# Shaping a minibinder for an alkyl sulfatase dimerisation domain

The target is an alkyl sulfatase dimerisation domain-containing protein from unclassified Acidobacteriota, possibly represented here by one domain.

Target: MFTIDAMPGLQAPFRSLYDRSLDAAHAARPLAELLHDNFIPASLRDTPKAVLPYLIARDTFVQRLYAEHAGYWQANGEGVENFTRAEWALALDELGGHSEDSFRRTADRLEQRGDAALAFRVAELGLARYPNSVALLRSRARALTTLSQINSQMNPFRFIVYSEWSGKALAPVSPQ

Starting binder: GFTVDELLALVEYYERRLKRVEKRYKEILKENPSKELKKSLKDVEDFLDLLKEAKKYIKDFIEEMENLLN

Here is the predicted structure of the unmutated complex.
Amino acid sequence: MFTIDAMPGLQAPFRSLYDRSLDAAHAARPLAELLHDNFIPASLRDTPKAVLPYLIARDTFVQRLYAEHAGYWQANGEGVENFTRAEWALALDELGGHSEDSFRRTADRLEQRGDAALAFRVAELGLARYPNSVALLRSRARALTTLSQINSQMNPFRFIVYSEWSGKALAPVSPQ
Amino acid sequence: GFTVDELLALVEYYERRLKRVEKRYKEILKENPSKELKKSLKDVEDFLDLLKEAKKYIKDFIEEMENLLN
């Protein structure tokens, strides 16, 4: 059984990713920030065929290294508690801004600002409270299309997931 | 660690999922043509081509290693 860094063209890229991730763990950098780097080492220029395999494995590699080295806790407390979308929607409802339209306006504002991932999350939180809202379903569909497009060359997992969800969100013609 | 066999399984899994996305996008475009969705379909088809290349790259390595172990 061979690890992925044994493949030609993947040794140097994964060595760079390992060193970078270990330094981040030692500095107590939040895992989410490290994953958002979408790090692509220069050594991949030498082996173009290795680019997609690297991108497919990148996030899982970082996540496994972080779990092994830093454990399950984050310096900022992230990961200690996990909440469902319904629980987050309840908390937001208690703080104010708890109408269908307030969720929709916030999602649309975040998307216009270029924060499509946050726009998607806000629309989903609104849908946990207002599951049949046409306006929130439209906001979610727009954000998903954007998310598919921006991830197409940087994050295979996100590209595929957002592309699937975008396709499900678009209305089909009546079934045959 | 993350093994070559796991990577191949992920590539094949992503290929299956994305082929379903391709079919879905083509169905929608037949009824509701749009420039944005045509671009999204192009991205999906390009990615499927890249997955075929990645699959060959991984399978060629596995075959090479099996030959060395004989």
């Amino acid at each position: 059984m061979f690890t992925i860094d044994a493949m030609p063209g993947l040794q140097a890229p994964f060595r760079s990713l390992y060193d970078r991730s270990l330094d981040a763990a030692h500095a107590a950098r939040p895992l989410a920030e490290l994953l958002h780097d979408n790090f692509i080492p220069a050594s991949l220029r030498d082996t173009p065929k290795a680019v997609l395999p690297y991108l497919i494995a990148r996030d899982t590699f970082v996540q496994r290294l972080y779990a092994e080295h830093a454990g399950y806790w984050q310096a900022n407390g992230e990961g200690v508690e996990n909440f469902t979308r319904a629980e987050w929607a309840l908390a937001l409802d208690e703080l104010g801004g708890h109408s269908e339209d307030s969720f929709r306006r916030t999602a649309d504002r975040l998307e216009q600002r270029g924060d499509a991932a946050l726009a998607f999350r806000v629309a989903e939180l609104g849908l946990a409270r207002y599951p049949n809202s046409v306006a929130l379903l439209r906001s979610r569909a727009r954000a998903l299309t954007t998310l598919s497009q921006i991830n197409s060359q940087m994050n295979p997992f996100r590209f595929i997931v957002y592309s699937e969800w975008s396709g499900k969100a678009l209305a089909p013609v009546s079934p045959q | 660690g993350f093994t070559v066999d796991e990577l191949l399984a992920l590539v094949e899994y992503y290929e299956r999922r994305l082929k379903r996305v391709e079919k879905r996008y083509k169905e929608i475009l037949k009824e509701n043509p749009s420039k944005e969705l045509k671009k999204s379909l192009k991205d999906v088809e390009d990615f499927l081509d890249l997955l075929k290349e990645a699959k060959k790259y991984i399978k060629d390595f596995i075959e090479e290693m099996e030959n060395l172990l004989n």

All structures and binding effects here are computed, not measured.

## The two helices and the N-terminal loop

Q: What does V21R+V44I+L51Q do to the starting binder?

A: It is predicted to diminish binding greatly. In helix 1, R21 trades packing on target S163 for a backbone hydrogen bond. In helix 2, I44 still only grazes target F159, while polar Q51 largely leaves target L52, plausibly weakening a hydrophobic patch. The start remains the incumbent, the best design so far and the base for further swaps.

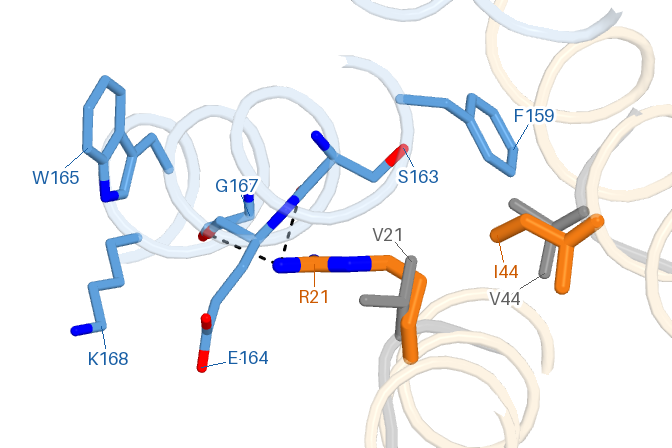
V21R+V44I near target F159, S163 and E164, with old side chains gray, new ones orange and target residues blue. Throughout, dashed lines are the polar contacts of just the one model drawn; only those that persist from model to model count as bonds in the text.

Q: How does R17K+L18Y+Y57T fare?

A: Predicted binding diminishes sharply. K17 keeps the salt bridge to target E164, and Y18 adds a hydrogen bond to target P156's backbone. The likelier cost is in helix 2, where little T57 cannot replace a ring lying against target M7, K49, A50 and P53.

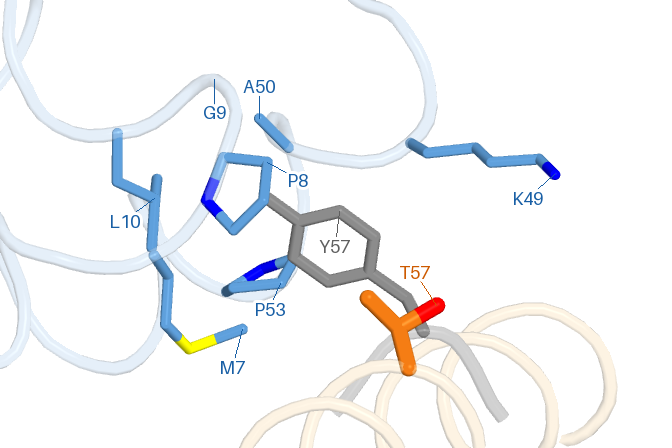
Y57T beside target M7, K49, A50 and P53.

Q: What happens with F2N+E6Q?

A: Predicted binding holds steady. N2, in the N-terminal loop, loses packing on target I4, A57 and T60 but keeps its backbone hydrogen bond to I4. Q6 drops the salt bridge to target R64. Both lost side-chain interactions appear dispensable here.

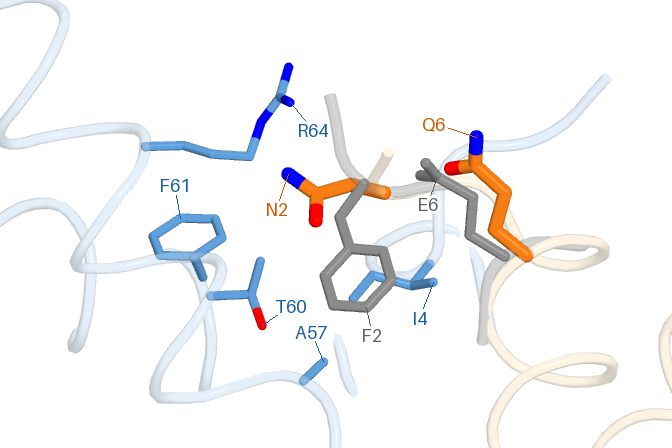
F2N+E6Q near target I4, T60 and R64.

Q: What about L7V+Y25F+F61I?

A: This design is predicted to diminish binding. In helix 1, shorter V7 misses target I56, and F25 loses a hydrogen bond to target S163's backbone. In helix 2, I61 keeps target M7 but leaves target F2, A6 and P8. Reduced hydrophobic coverage may be responsible.

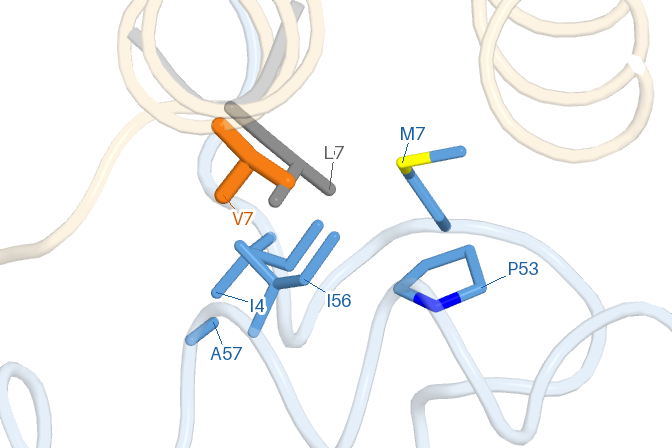
L7V beside target I4 and I56.

Q: And F2I+Y25F?

A: The pair is predicted to boost binding and becomes the incumbent. Branched I2 keeps the old contacts and adds target F61, while binder G1 gains a hydrogen bond to target R64. F25 still packs on target S163 and G167, so its hydroxyl seems unnecessary.

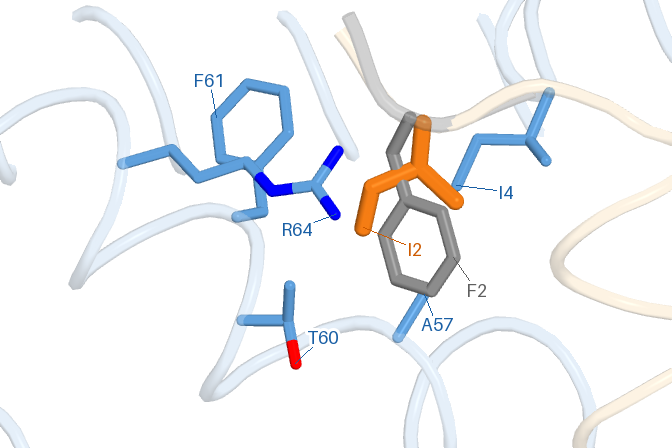
F2I among target I4, A57, T60 and F61.

## Helix 1 and its neighbours in helix 2

Q: What does E6Y+R24S change?

A: Predicted binding stays about level, and the incumbent stands. Y6 forfeits the salt bridge to target R64, and S24 no longer reaches target G167. Neither charged side chain seems essential.

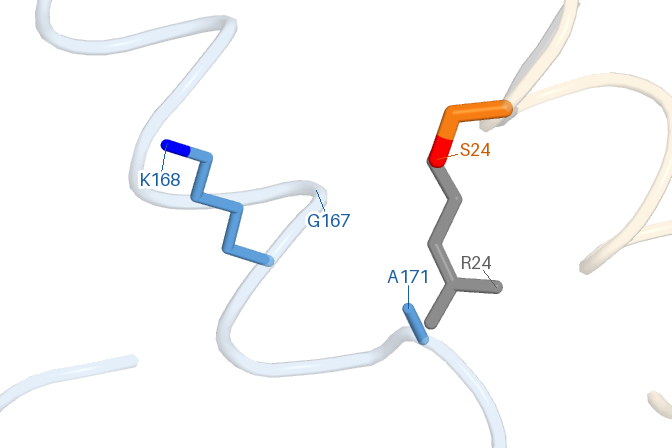
R24S near target G167 and A171.

Q: How does I28M+S40H+A54P compare?

A: It is predicted to diminish binding. H40 gains a hydrogen bond to target S163, but M28 loses hydrophobic packing on target L170. P54 still touches target L52 and P53, though proline, lacking a backbone NH, may strain helix 2.

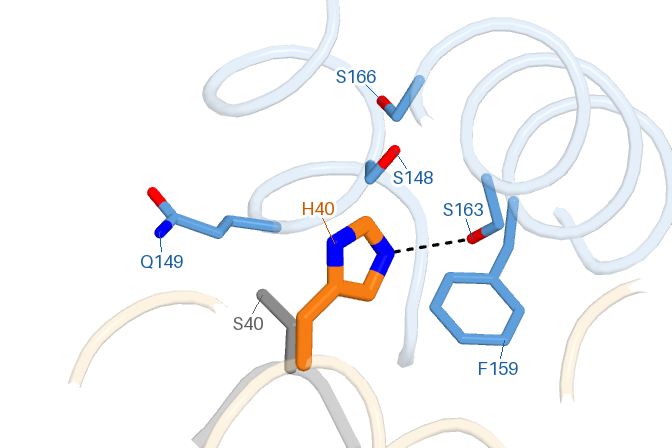
S40H near target S148, Q149 and S163.

Q: What follows from Y14F+R17H+E36V?

A: Binding is predicted to diminish. F14 preserves the ring's contacts, whereas H17 replaces the salt bridge to target E164 with a hydrogen bond, and V36 nearly loses target T145. Weaker charge pairing is one possible cause.

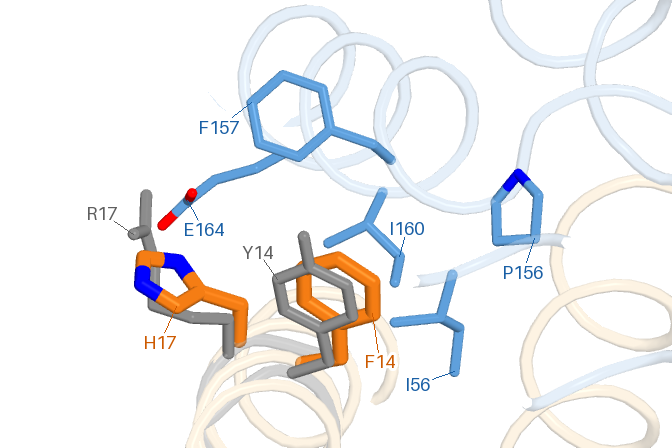
Y14F+R17H beside target F157, I160 and E164.

Q: What about L10F+I28T+A54R?

A: Together they are predicted to diminish binding. F10 still meets target I56, but smaller, polar T28 hardly reaches target L170. R54 hydrogen-bonds to target K49's backbone, while both it and binder Y57 lose target P53, suggesting that the long arginine crowds this patch.

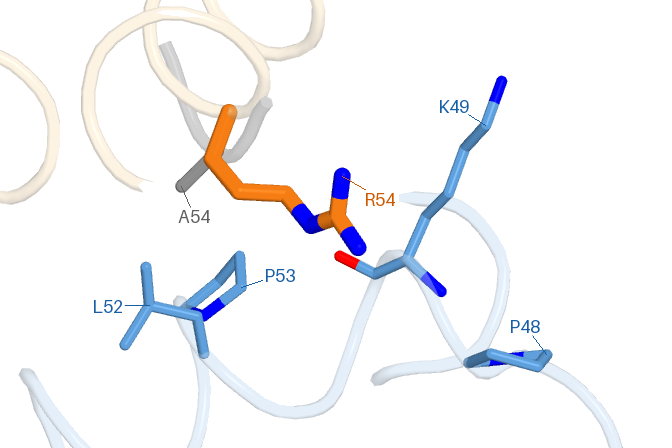
A54R beside target K49, L52 and P53.

## Side chains along the hydrophobic face

Q: What does F25Y+Y57F do?

A: Predicted binding is essentially unchanged, so neither swap is kept. Y25 regains its hydrogen bond to target S163, while F57 exchanges a hydrogen bond to target P8 for packing. The rings appear to matter more than their hydroxyls.

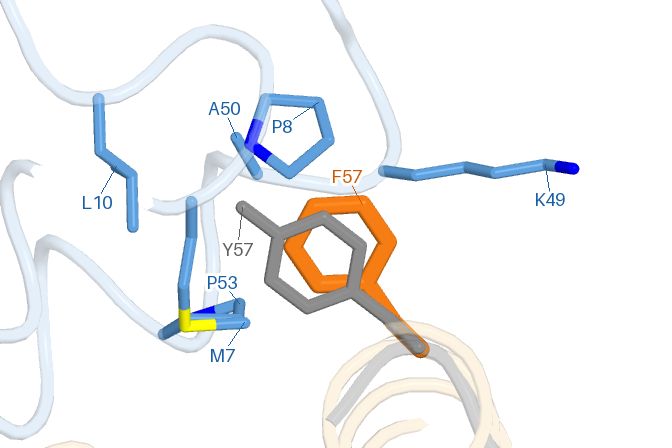
Y57F against target M7, P8 and P53.

Q: How does I2F+R17K+F47V fare?

A: Predicted binding diminishes. Binder F2 gives up target F61, and K17 retains the salt bridge. In helix 2, V47 touches target F159 but appears too short to span across to target L52 and P156.

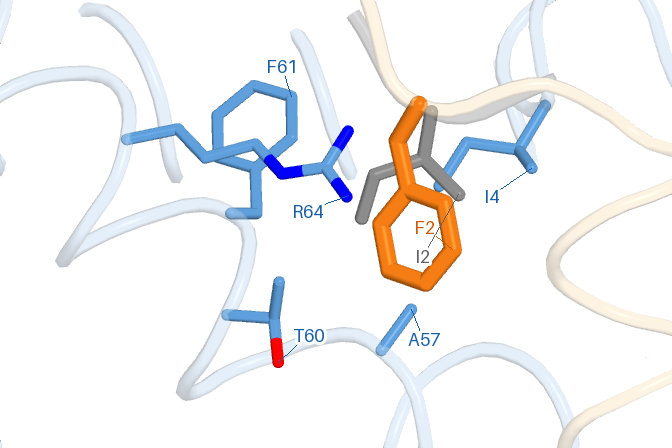
I2F near target I4, T60 and F61.

Q: What happens with V4R+V21A?

A: This pair is predicted to diminish binding severely. At the start of helix 1, R4 keeps its backbone hydrogen bond to target F2 but loses target I4, putting charge on a hydrophobic patch. A21 retains valine's partners, though binder L7, Y14 and F25 each shed a contact, so the helix may sit less snugly.

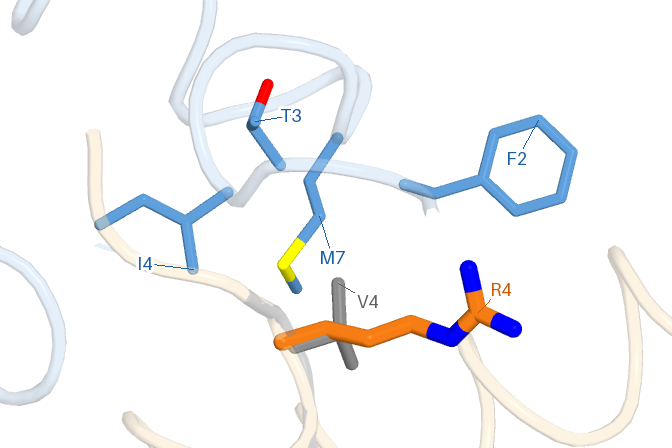
V4R beside target F2, I4 and M7.

Q: And R24A+D43N+F47M?

A: A boost in binding is predicted, making this the incumbent. A24 gives up target G167, neutral N43 adds packing on target S152, and flexible M47 preserves contact with target L52, P156 and F159. Binder S40 also gains a hydrogen bond to target Q149. Helix 2 may seat better, but no swap can be credited alone.

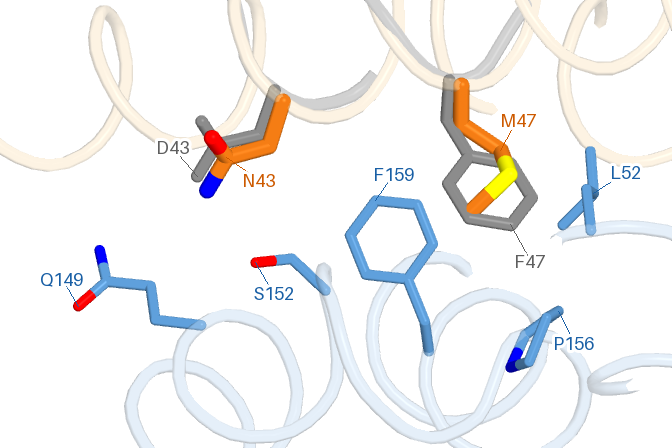
F47M+D43N near target L52, S152, P156 and F159.

## The middle of both helices

Q: What does R17Y+L50I bring?

A: It is predicted to diminish binding, although Y17 adds packing on target I160 and I50 on target L52. The salt bridge to target E164 becomes a hydrogen bond, and binder P-free helix 1 loosens elsewhere: binder V21 and F25 leave target S163. Charge alone cannot explain arginine's apparent advantage, since both lysine designs also fell behind.

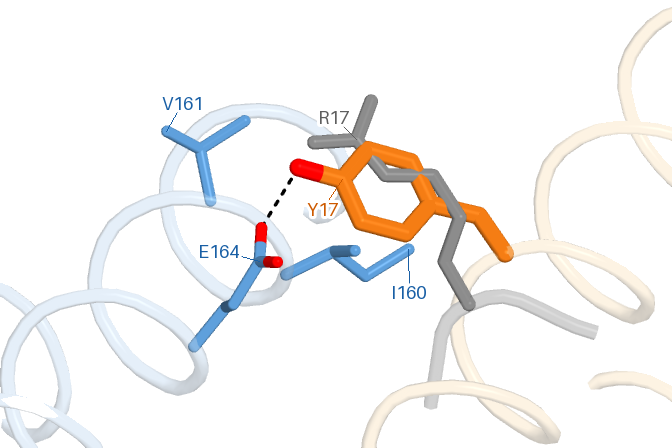
R17Y beside target I160 and E164.

Q: How does V21P+L50R+Y57F compare?

A: It is predicted to boost binding and takes over as incumbent. P21 keeps valine's contacts with target S163 and E164, and F57 preserves the aromatic packing. Long R50 lies along target L52 and hydrogen-bonds to target S152's backbone, while binder R20 gains a salt bridge to target E164. Proline might reshape helix 1 usefully, but its contribution is not isolated.

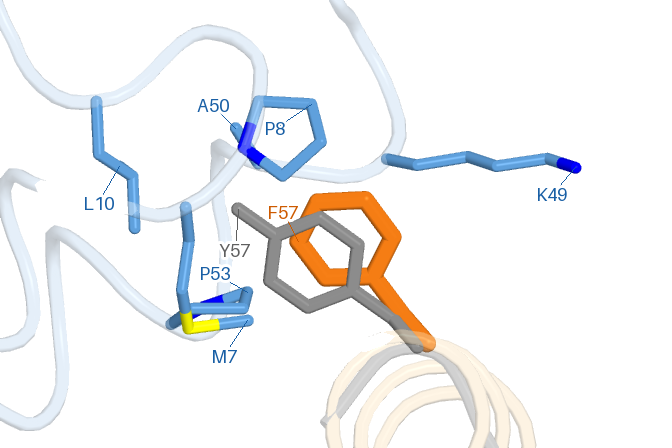
Y57F among target M7, P8, K49, A50 and P53.

Q: What about Y14R+E36L+F57M?

A: Predicted binding diminishes steeply. R14 loses target I56 and P156, L36 loses a hydrogen bond to target Q149, and M57 leaves target P8 and P53. Flexible chains seem poor substitutes for these two broad rings.

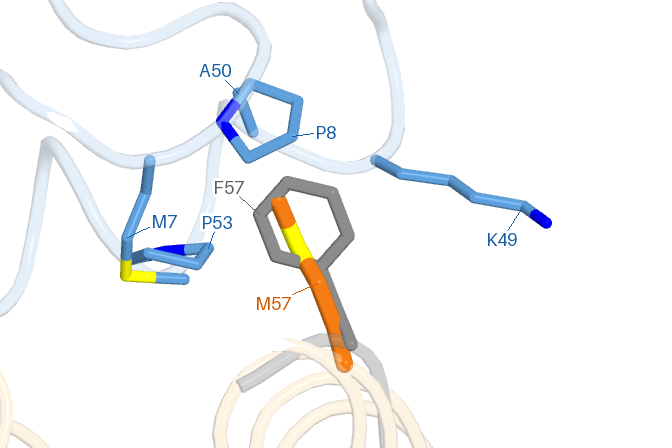
F57M near target M7, P8 and P53.

Q: What results from L10F+R20N+M47N?

A: The design is predicted to diminish binding greatly, and its placement is too uncertain to read contacts from. Before the swaps, binder L10 touched target I56, R20 paired with target E164, and M47 covered target L52, P156 and F159. Polar asparagine on that hydrophobic patch is a plausible liability.

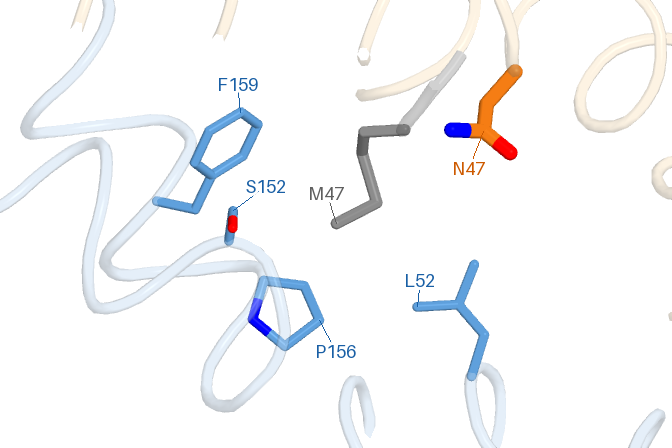
M47N, overlaid on the earlier design's pose, near target L52, P156 and F159.

Q: What does R20A+K39P+R50E do?

A: Predicted binding barely moves, and the incumbent stays. A20 drops the salt bridge to target E164, E50 loses the hydrogen bond to target S152, and P39, like the lysine before it, only brushes target Q149. Neither arginine therefore seems indispensable.

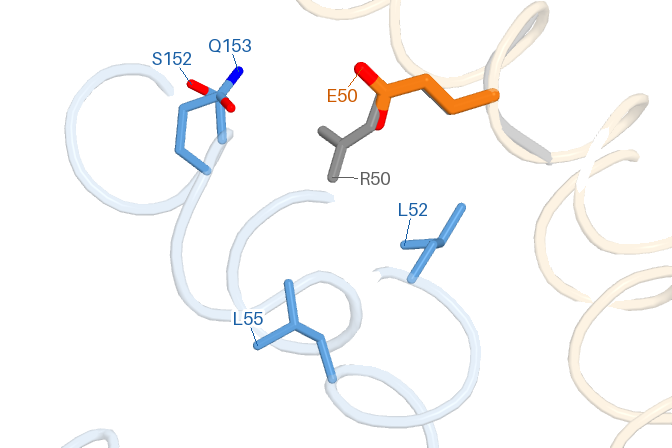
R50E near target L52 and S152.

## What the target wants

The best design carries F2I+V21P+R24A+Y25F+D43N+F47M+L50R+Y57F. It has a confidently modelled interface and is predicted to bind far better than the start.

Final binder: GITVDELLALVEYYERRLKRPEKAFKEILKENPSKELKKSLKNVEDMLDRLKEAKKFIKDFIEEMENLLN

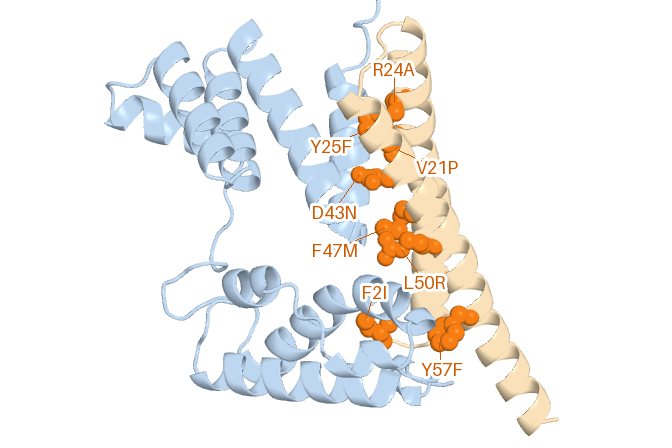
The final complex, with the target pale blue, the binder pale orange and side chains that differ from the start as orange spheres.

The predictions favor broad hydrophobic coverage, although grouped swaps leave individual preferences tentative. Binder I2, V4, L7 and F61 cover the target's N-terminal region. Aromatic rings suit binder position 14, against target I56, F157 and I160, and position 57, against target M7 and P53. Position 47 suits a long nonpolar chain spanning target L52, P156 and F159, and I28 covers target L170.

Among polar contacts, the predictions favor keeping binder R17 opposite target E164, while the charges at binder positions 6, 20, 24 and 50 look negotiable. They argue against shrinking the hydrophobic anchors, putting polar or charged side chains at positions 4, 14, 47 or 51, enlarging L10 or A54, and giving up packing for an extra hydrogen bond.